# Reading a Tryptophan and a Strand: A Minibinder Against an AsnC Family Regulator

The landmark of this site is a tryptophan on a helix, a broad aromatic surface beside a strand whose backbone can still pair with a partner. The target is an AsnC family transcriptional regulator from Aestuariispira, and the binder is a 63-residue minibinder. Every gain, loss or absence of change described here is a computational estimate, as are the structures; nothing was measured.

Target sequence: MAGLDGTDRKIIAELSANARLPVTKLAARVGLSRTAVQLRIDRMERDGMIRGYRVELAESAIEKPKPTGAFIEIRLKERMKYAPIVAVMKKIPEVRECHNVSGDGDLILVVEQATPERIQEICEHLWNHPNVQSTNTIFVLSSPISPV

Starting binder sequence: SRYRLILEFQRPPDSPRMRFIIAGDDLRRILQIAAVIIRGNGQDPDDPEVREMVRRNLRRLPQ

Folding the sequences together gives this model.
């Protein structure tokens, strides 16, 4: 913050909106010569106020870690007090369904469209919840039969 | 599935037991997911002791 004047901040705002804005147009917008704007940009780059430029790619142009799904079985310490953990899980977009089930577990979460890293983050919420006794996370690596 | 890996974590002893089942046909993908889970549980997937633990818990399943 210190070391940036109002003109510097206006230049940064313009470049943040469009880093490909020609310097001549940028200069006109901030009321300086092209040379004066370039000198300010060069200084901000040298001083580390501008660390660099990145392209933002469409999802289709980026190779990302494959999203996956998981079923998370939850055994509770107190089965009848499930409402607080359901409230936490409802805030998580990747948690599509939560079911009270028979069998070895008490709840089963259906998690979709999540990376393994995201699934681990969801598990950390469960790990930190006082009513969770154990979890069993089953990764969905393929769905040979699935709804259309 | 051709392979199944089971990972289990509990620290400290009174904390929830956290079990992860990773099964499929793509061993490279299974090990990638395992590395994420291992790191998320505070361990180094490149530690020789951790690599041995993974090897012991990885099963090649009959057809």

The tryptophan is the target's W127. In the starting model, the binder's P16 and M18 lay against it, while the backbones of R17, R19 and I21 hydrogen-bonded to the target strand from Q133 to F139. Beyond the strand, the binder's F20 reached C123, T137 and F139, and its first helix set I33, V36 and I37 against P116, E117, Q120 and F139. Each candidate below was compared with the best design so far.

## 1. G40A

Model output for G40A, a change on the binder's first helix: impaired binding to the target. The starting design stayed the best so far. G40 had made a hydrogen bond from its backbone to the target's Q120. In the candidate, A40 touched Q120 but no longer made that bond. The added methyl group probably took up room that the closer approach needed.

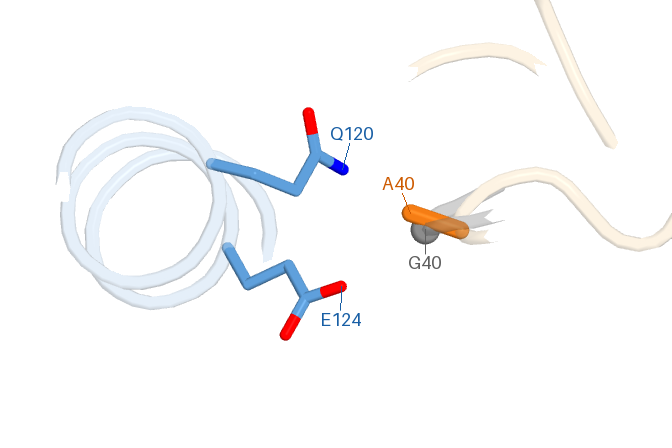
Close-up of G40A beside the target's Q120 and E124, with the old side chain in gray, the new one in orange and the target's residues in blue. These views use one predicted model apiece and draw its polar contacts as dashes; the description keeps to bonds found in a majority of the models.

## 2. R17G + I22V + R29M

R17G + I22V + R29M in the binder: predicted to be a poorer binder than the best design so far, which was kept. On the strand, G17 held its backbone bond to the target's T135 but lost the one to Q133, while V22 still met F139. On the helix, R29 had used its side chain to hydrogen-bond to the backbone of K66; M29 rested on L141 instead. R11 gained contact with W127, and G40 lost its bond to Q120. The lost hydrogen bonds may explain the result, but the three changes cannot be separated.

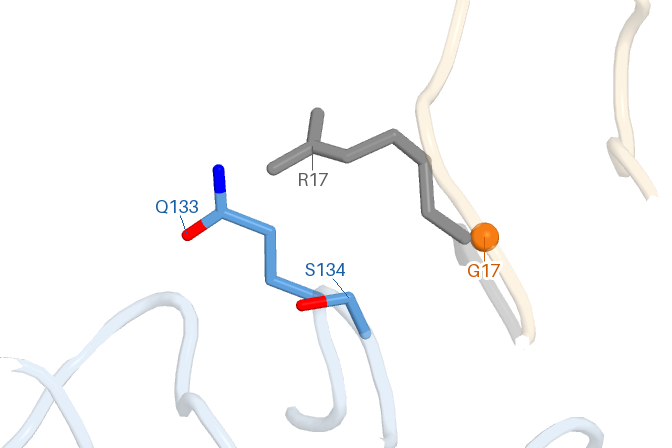
Close-up of R17G near the target's Q133 and S134.

## 3. S15I + I21P + R29K

The next candidate joined S15I, in the loop before the strand, to I21P within it and R29K on the helix. It was predicted to hurt binding badly, and the starting design was retained. I21 had paired through its backbone with the target's T137 and F139 and touched I138. With the changes in place, the model could not settle on a reliable arrangement, so no new contacts can be read. Proline lacks the backbone N–H that strand pairing uses, which makes I21P a plausible culprit, though not a proven one.

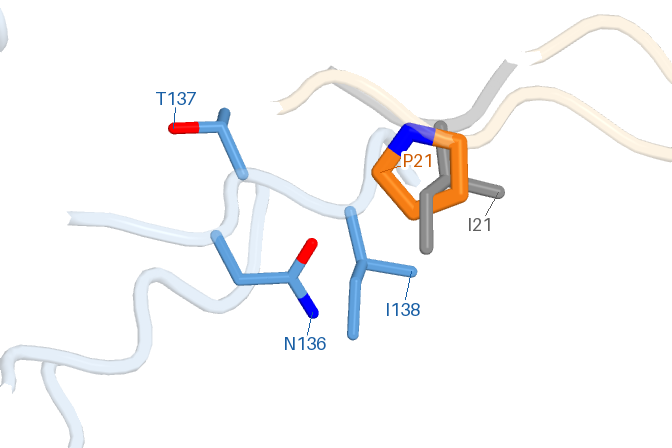
Close-up of I21P near the target's N136, T137 and I138.

## 4. R11F

R11F, a single change in a binder loop, was predicted to improve binding, and it became the best design so far. R11 had made no steady contact with the target. F11 came only marginally near W127, but S15 now rested on that tryptophan. Contact this slight does not explain the gain by itself. The change did remove a positive charge and add an aromatic ring, and either could have mattered.

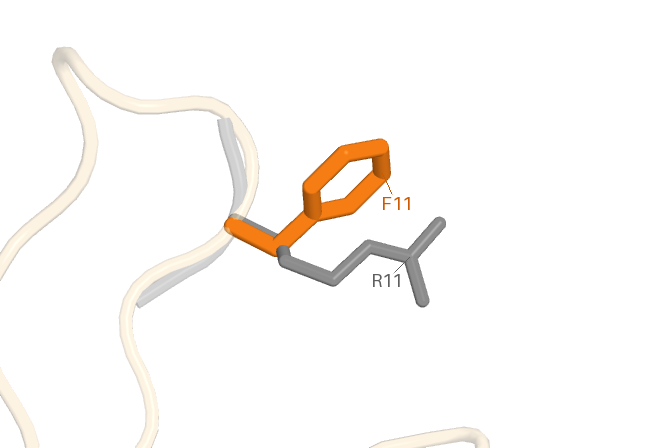
Close-up of R11F, with no target residue near enough to be drawn.

## 5. A23K

The effect of A23K on binding was negative by prediction, so the design with F11 was carried forward. Position 23 sits near the end of the binder's second strand, where A23 had only grazed the target's L141. K23 did no more than that. Lysine's charge was probably a poor match for a nonpolar neighbor such as leucine.

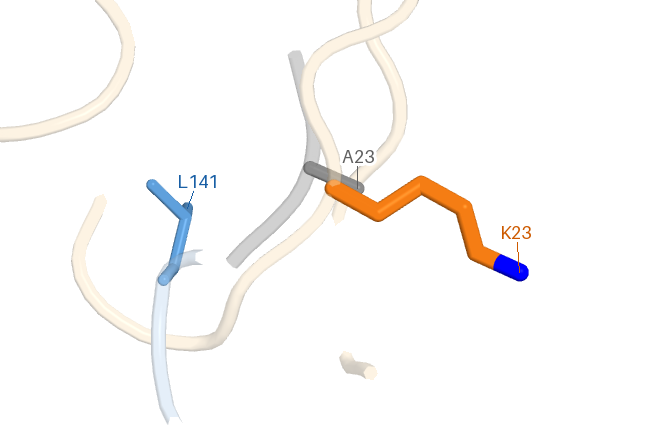
Close-up of A23K near the target's L141.

## 6. F11E

Model output for F11E: essentially unaltered binding to the target. The design with F11 remained the reference. Glutamate replaced the aromatic ring in the loop, and E11, like F11, had only marginal contact with W127. The ring therefore seems dispensable here. What phenylalanine and glutamate share is the absence of arginine's positive charge, a possible reason for the earlier gain that the contacts alone do not confirm.

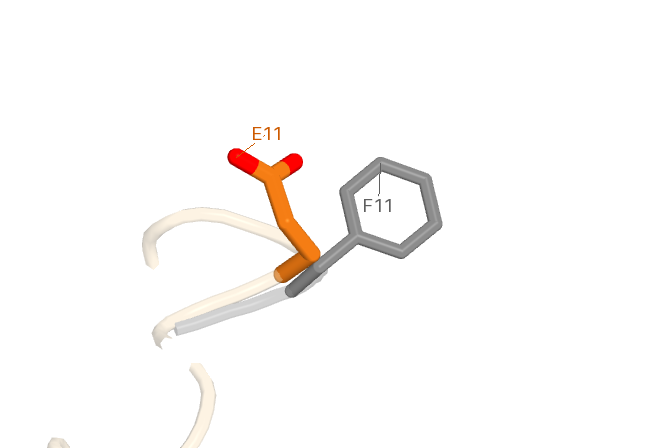
Close-up of F11E, with no target residue near enough to be drawn.

## 7. R19K

R19K in the binder: expected to be a poorer binder than the best design so far, which did not change. R19 sits mid-strand, pairing through its backbone with the target's T135 and T137 while its side chain lies along N136. K19 kept all of these contacts, though R17 lost its touch on S134. Lysine preserves the charge but has fewer hydrogen-bonding groups than arginine, which may count beside a polar asparagine.

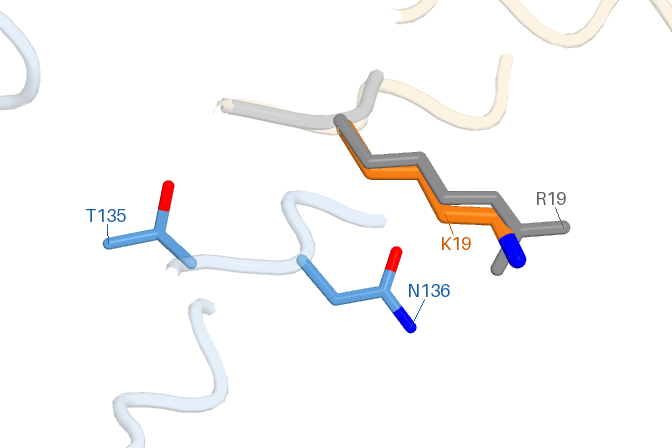
Close-up of R19K near the target's T135 and N136.

## 8. I21V + A23P + R29E

This candidate combined two strand changes, I21V and A23P, with R29E on the helix. It was predicted to help binding and became the best design so far. V21 kept the backbone bonds to T137 and F139 and the contact with I138. P23 now lay against F139, where A23 had only grazed L141. E29 gave up the hydrogen bond to the backbone of K66 but placed a negative charge near that lysine's positive one. The nonpolar contact and the opposite charges are both plausible contributors; the combination does not say which mattered.

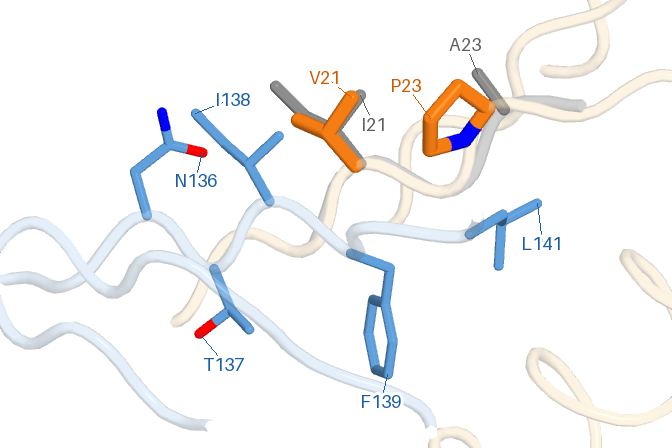
Close-up of I21V and A23P near the target's N136, T137, I138, F139 and L141.

## 9. S15D + R17Q + I37V

S15D + R17Q + I37V was predicted to weaken binding greatly, and the design with V21, P23 and E29 was kept. D15 lost the contact S15 had made with W127. Q17 retained its backbone bonds to Q133 and T135 but not the touch on S134. On the helix, V37 still met F139, while M18 drew away from C123. A charged aspartate probably suits the tryptophan surface poorly, but the loss belongs to the set.

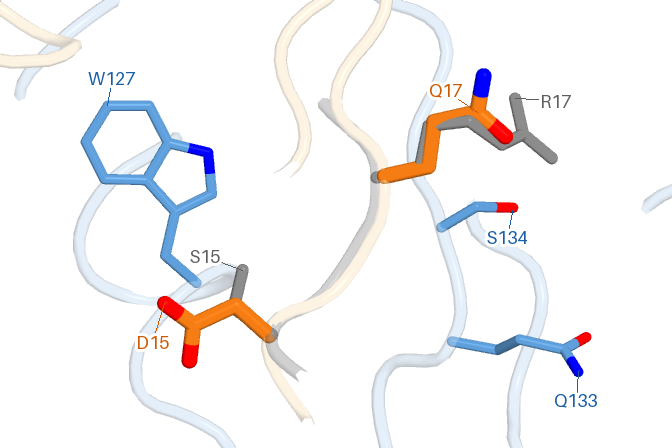
Close-up of S15D and R17Q near the target's W127, Q133 and S134.

## 10. F20L + V21T + I37V

The effect of F20L + V21T + I37V on binding was strongly negative in the prediction, and the best design so far was unchanged. F20 had reached C123, T137 and F139, V21 had paired with the strand, and I37 had met F139 from the helix. The model gave no dependable placement for the altered binder, so its contacts offer no explanation. The set did replace an aromatic side chain and make position 21 more polar, either of which could have weakened a largely nonpolar patch.

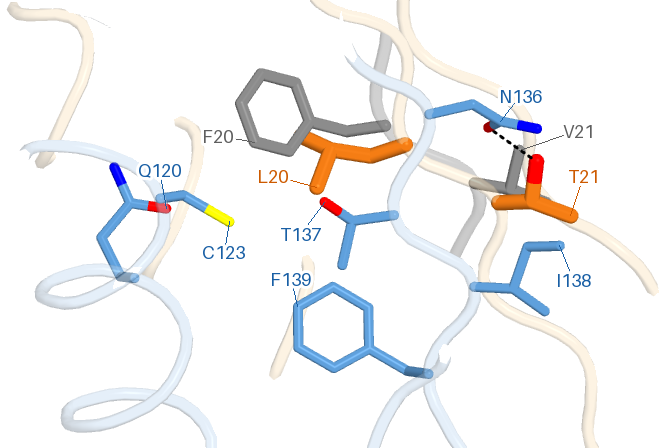
Close-up of F20L and V21T near the target's Q120, C123, N136, T137, I138 and F139.

## 11. R17L + V21T + E29R

Model output for R17L + V21T + E29R: severely impaired binding to the target. The best design so far stood. T21 kept its strand pairing and its contact with I138, and added a hydrogen bond to N136. R29 bonded to the backbone of K66 and lay against that residue. Yet L17 lost S134, S15 lost W127, and R19 lost its hydrogen bond to N136. Placing arginine beside lysine also brought like charges together, a possible cost among several.

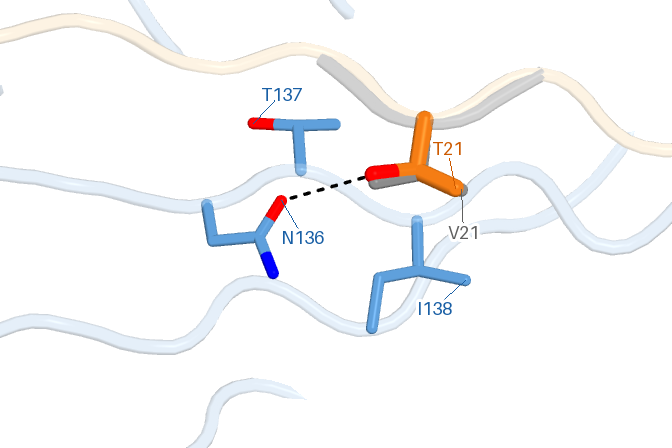
Close-up of V21T near the target's N136, T137 and I138, with the old binder laid onto the new pose.

## 12. R19W

R19W in the binder: likely a far poorer binder than the best design so far, which was retained. W19 kept the backbone bonds to T135 and T137 and touched both S134 and N136, but the hydrogen bond from R19 to N136 was gone. A large, mostly nonpolar ring probably made a poor substitute for arginine beside these polar residues.

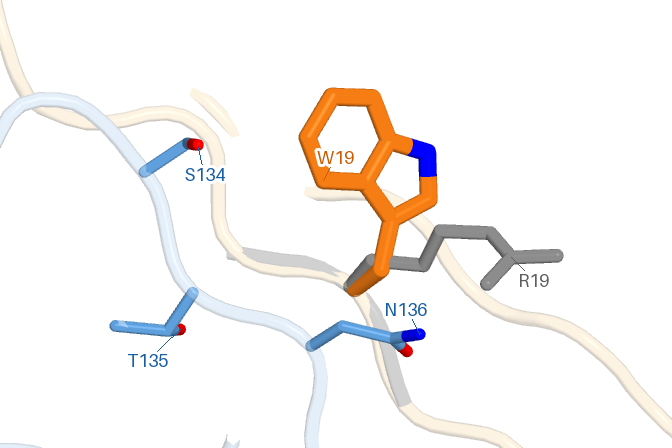
Close-up of R19W near the target's S134, T135 and N136.

## 13. P23T

P23T tested the end of the strand alone, and it was predicted to hurt binding. P23 therefore stayed in the best design so far. P23 had rested on F139; T23 lost that contact and only grazed L141. Threonine's polar hydroxyl was probably less at home beside these nonpolar residues.

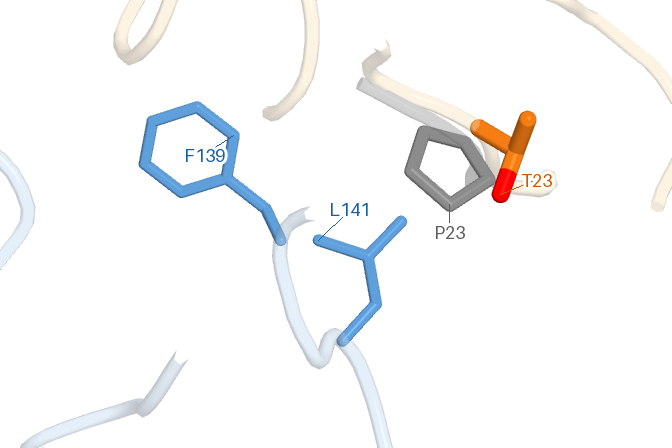
Close-up of P23T near the target's F139 and L141.

## 14. P16Y

P16Y was predicted to weaken binding greatly, leaving the best design so far in place. P16, in the loop, had touched W127 and V132. Y16 kept W127, gave up V132, and gained Q133 and K77, including a hydrogen bond to K77. F11 also moved onto W127, but S15 left it and M18 lost T135. The larger side chain probably disturbed its neighbors, at a cost its new contacts did not repay.

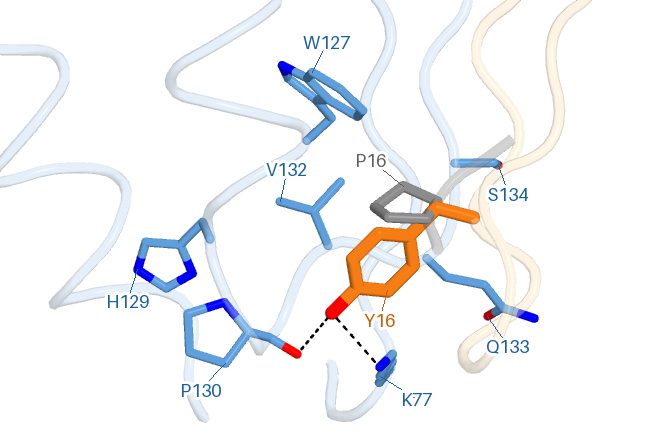
Close-up of P16Y near the target's K77, W127, H129, P130, V132, Q133 and S134.

## 15. F11V + R17E + V36H

The effect of F11V + R17E + V36H on binding was strongly negative by prediction, and the best design so far was kept. V11 lost even the marginal contact with W127. E17 held its backbone bonds to Q133 and T135 but not the touch on S134. H36 stayed on E117 but left P116, and G40 lost its bond to Q120. Histidine is more polar than valine and may suit the proline less well, though the changes cannot be ranked.

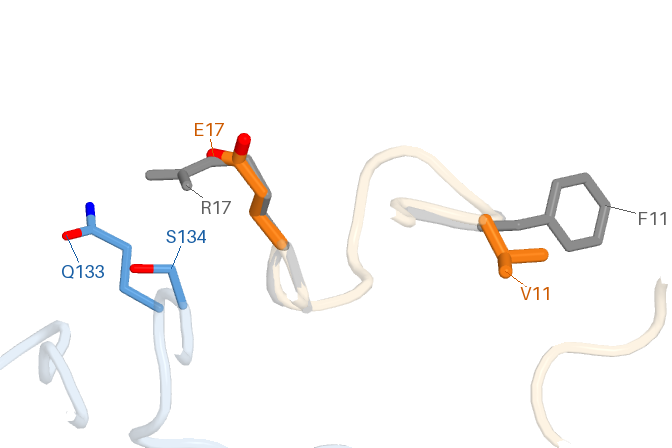
Close-up of F11V and R17E near the target's Q133 and S134.

## 16. F11L + E29Y + G40S

Model output for F11L + E29Y + G40S: severely impaired binding to the target, so the best design so far was not replaced. L11 remained only marginally near W127. Y29 lay against K66 and P67, but without glutamate's negative charge. S40 touched Q120 in place of the backbone hydrogen bond from G40, the same exchange seen with G40A. F20 gained Q120, while M18 lost T135. The missing bond is a reasonable suspect, not an isolated cause.

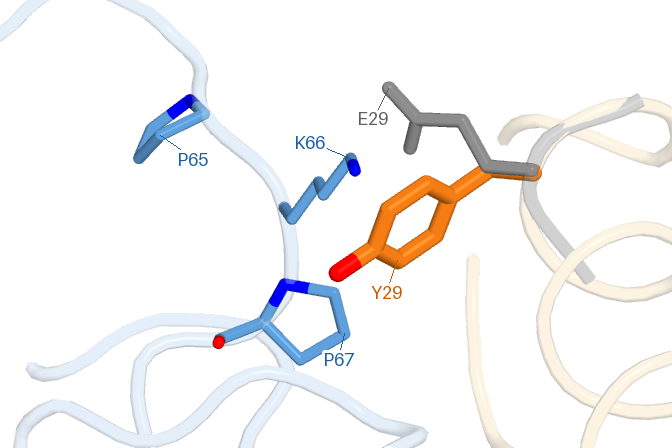
Close-up of E29Y near the target's P65, K66 and P67.

## The best design overall

The best design overall was the candidate with I21V + A23P + R29E, built on R11F. It was predicted to bind far better than the starting design, with a confidently modelled interface.

Final binder sequence: SRYRLILEFQFPPDSPRMRFVIPGDDLREILQIAAVIIRGNGQDPDDPEVREMVRRNLRRLPQ

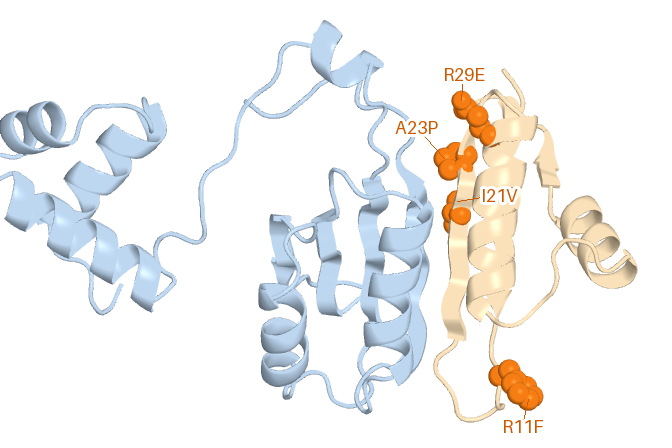
The whole final complex, with the target in pale blue, the binder in pale orange and the side chains that differ from the start as orange spheres.

## What this target wants from a binder

The predictions favor a binder strand that pairs with the target's Q133 to F139 through the backbones of positions 17, 19 and 21. Pairing alone was not enough: several candidates kept those bonds and still fared worse. Position 19 favored arginine, since lysine and tryptophan each lost ground alone. Position 17 is less certain; glycine, glutamine, leucine and glutamate appeared only in losing combinations.

Around W127, a compact proline at 16 was favored over tyrosine, and a small serine at 15 sat well in the best model. Position 11 accepted phenylalanine or glutamate about equally, and both were predicted to be better than arginine. Near F139, proline at 23 was favored over threonine, while valine at 21 and phenylalanine at 20 belong to the best design without having been tested alone.

On the helix, glycine at 40 was favored for its backbone bond to Q120. Nonpolar residues at 33, 36 and 37 fit their surroundings, though no single change tested them. Glutamate at 29 suits the neighborhood of K66 on charge grounds, but its own share of the gain is unknown.

The predictions advise against proline within the paired stretch, charge beside L141, and bulk at position 16 or 40. They also caution against counting contacts as success: a new touch or hydrogen bond was often outweighed by what shifted elsewhere.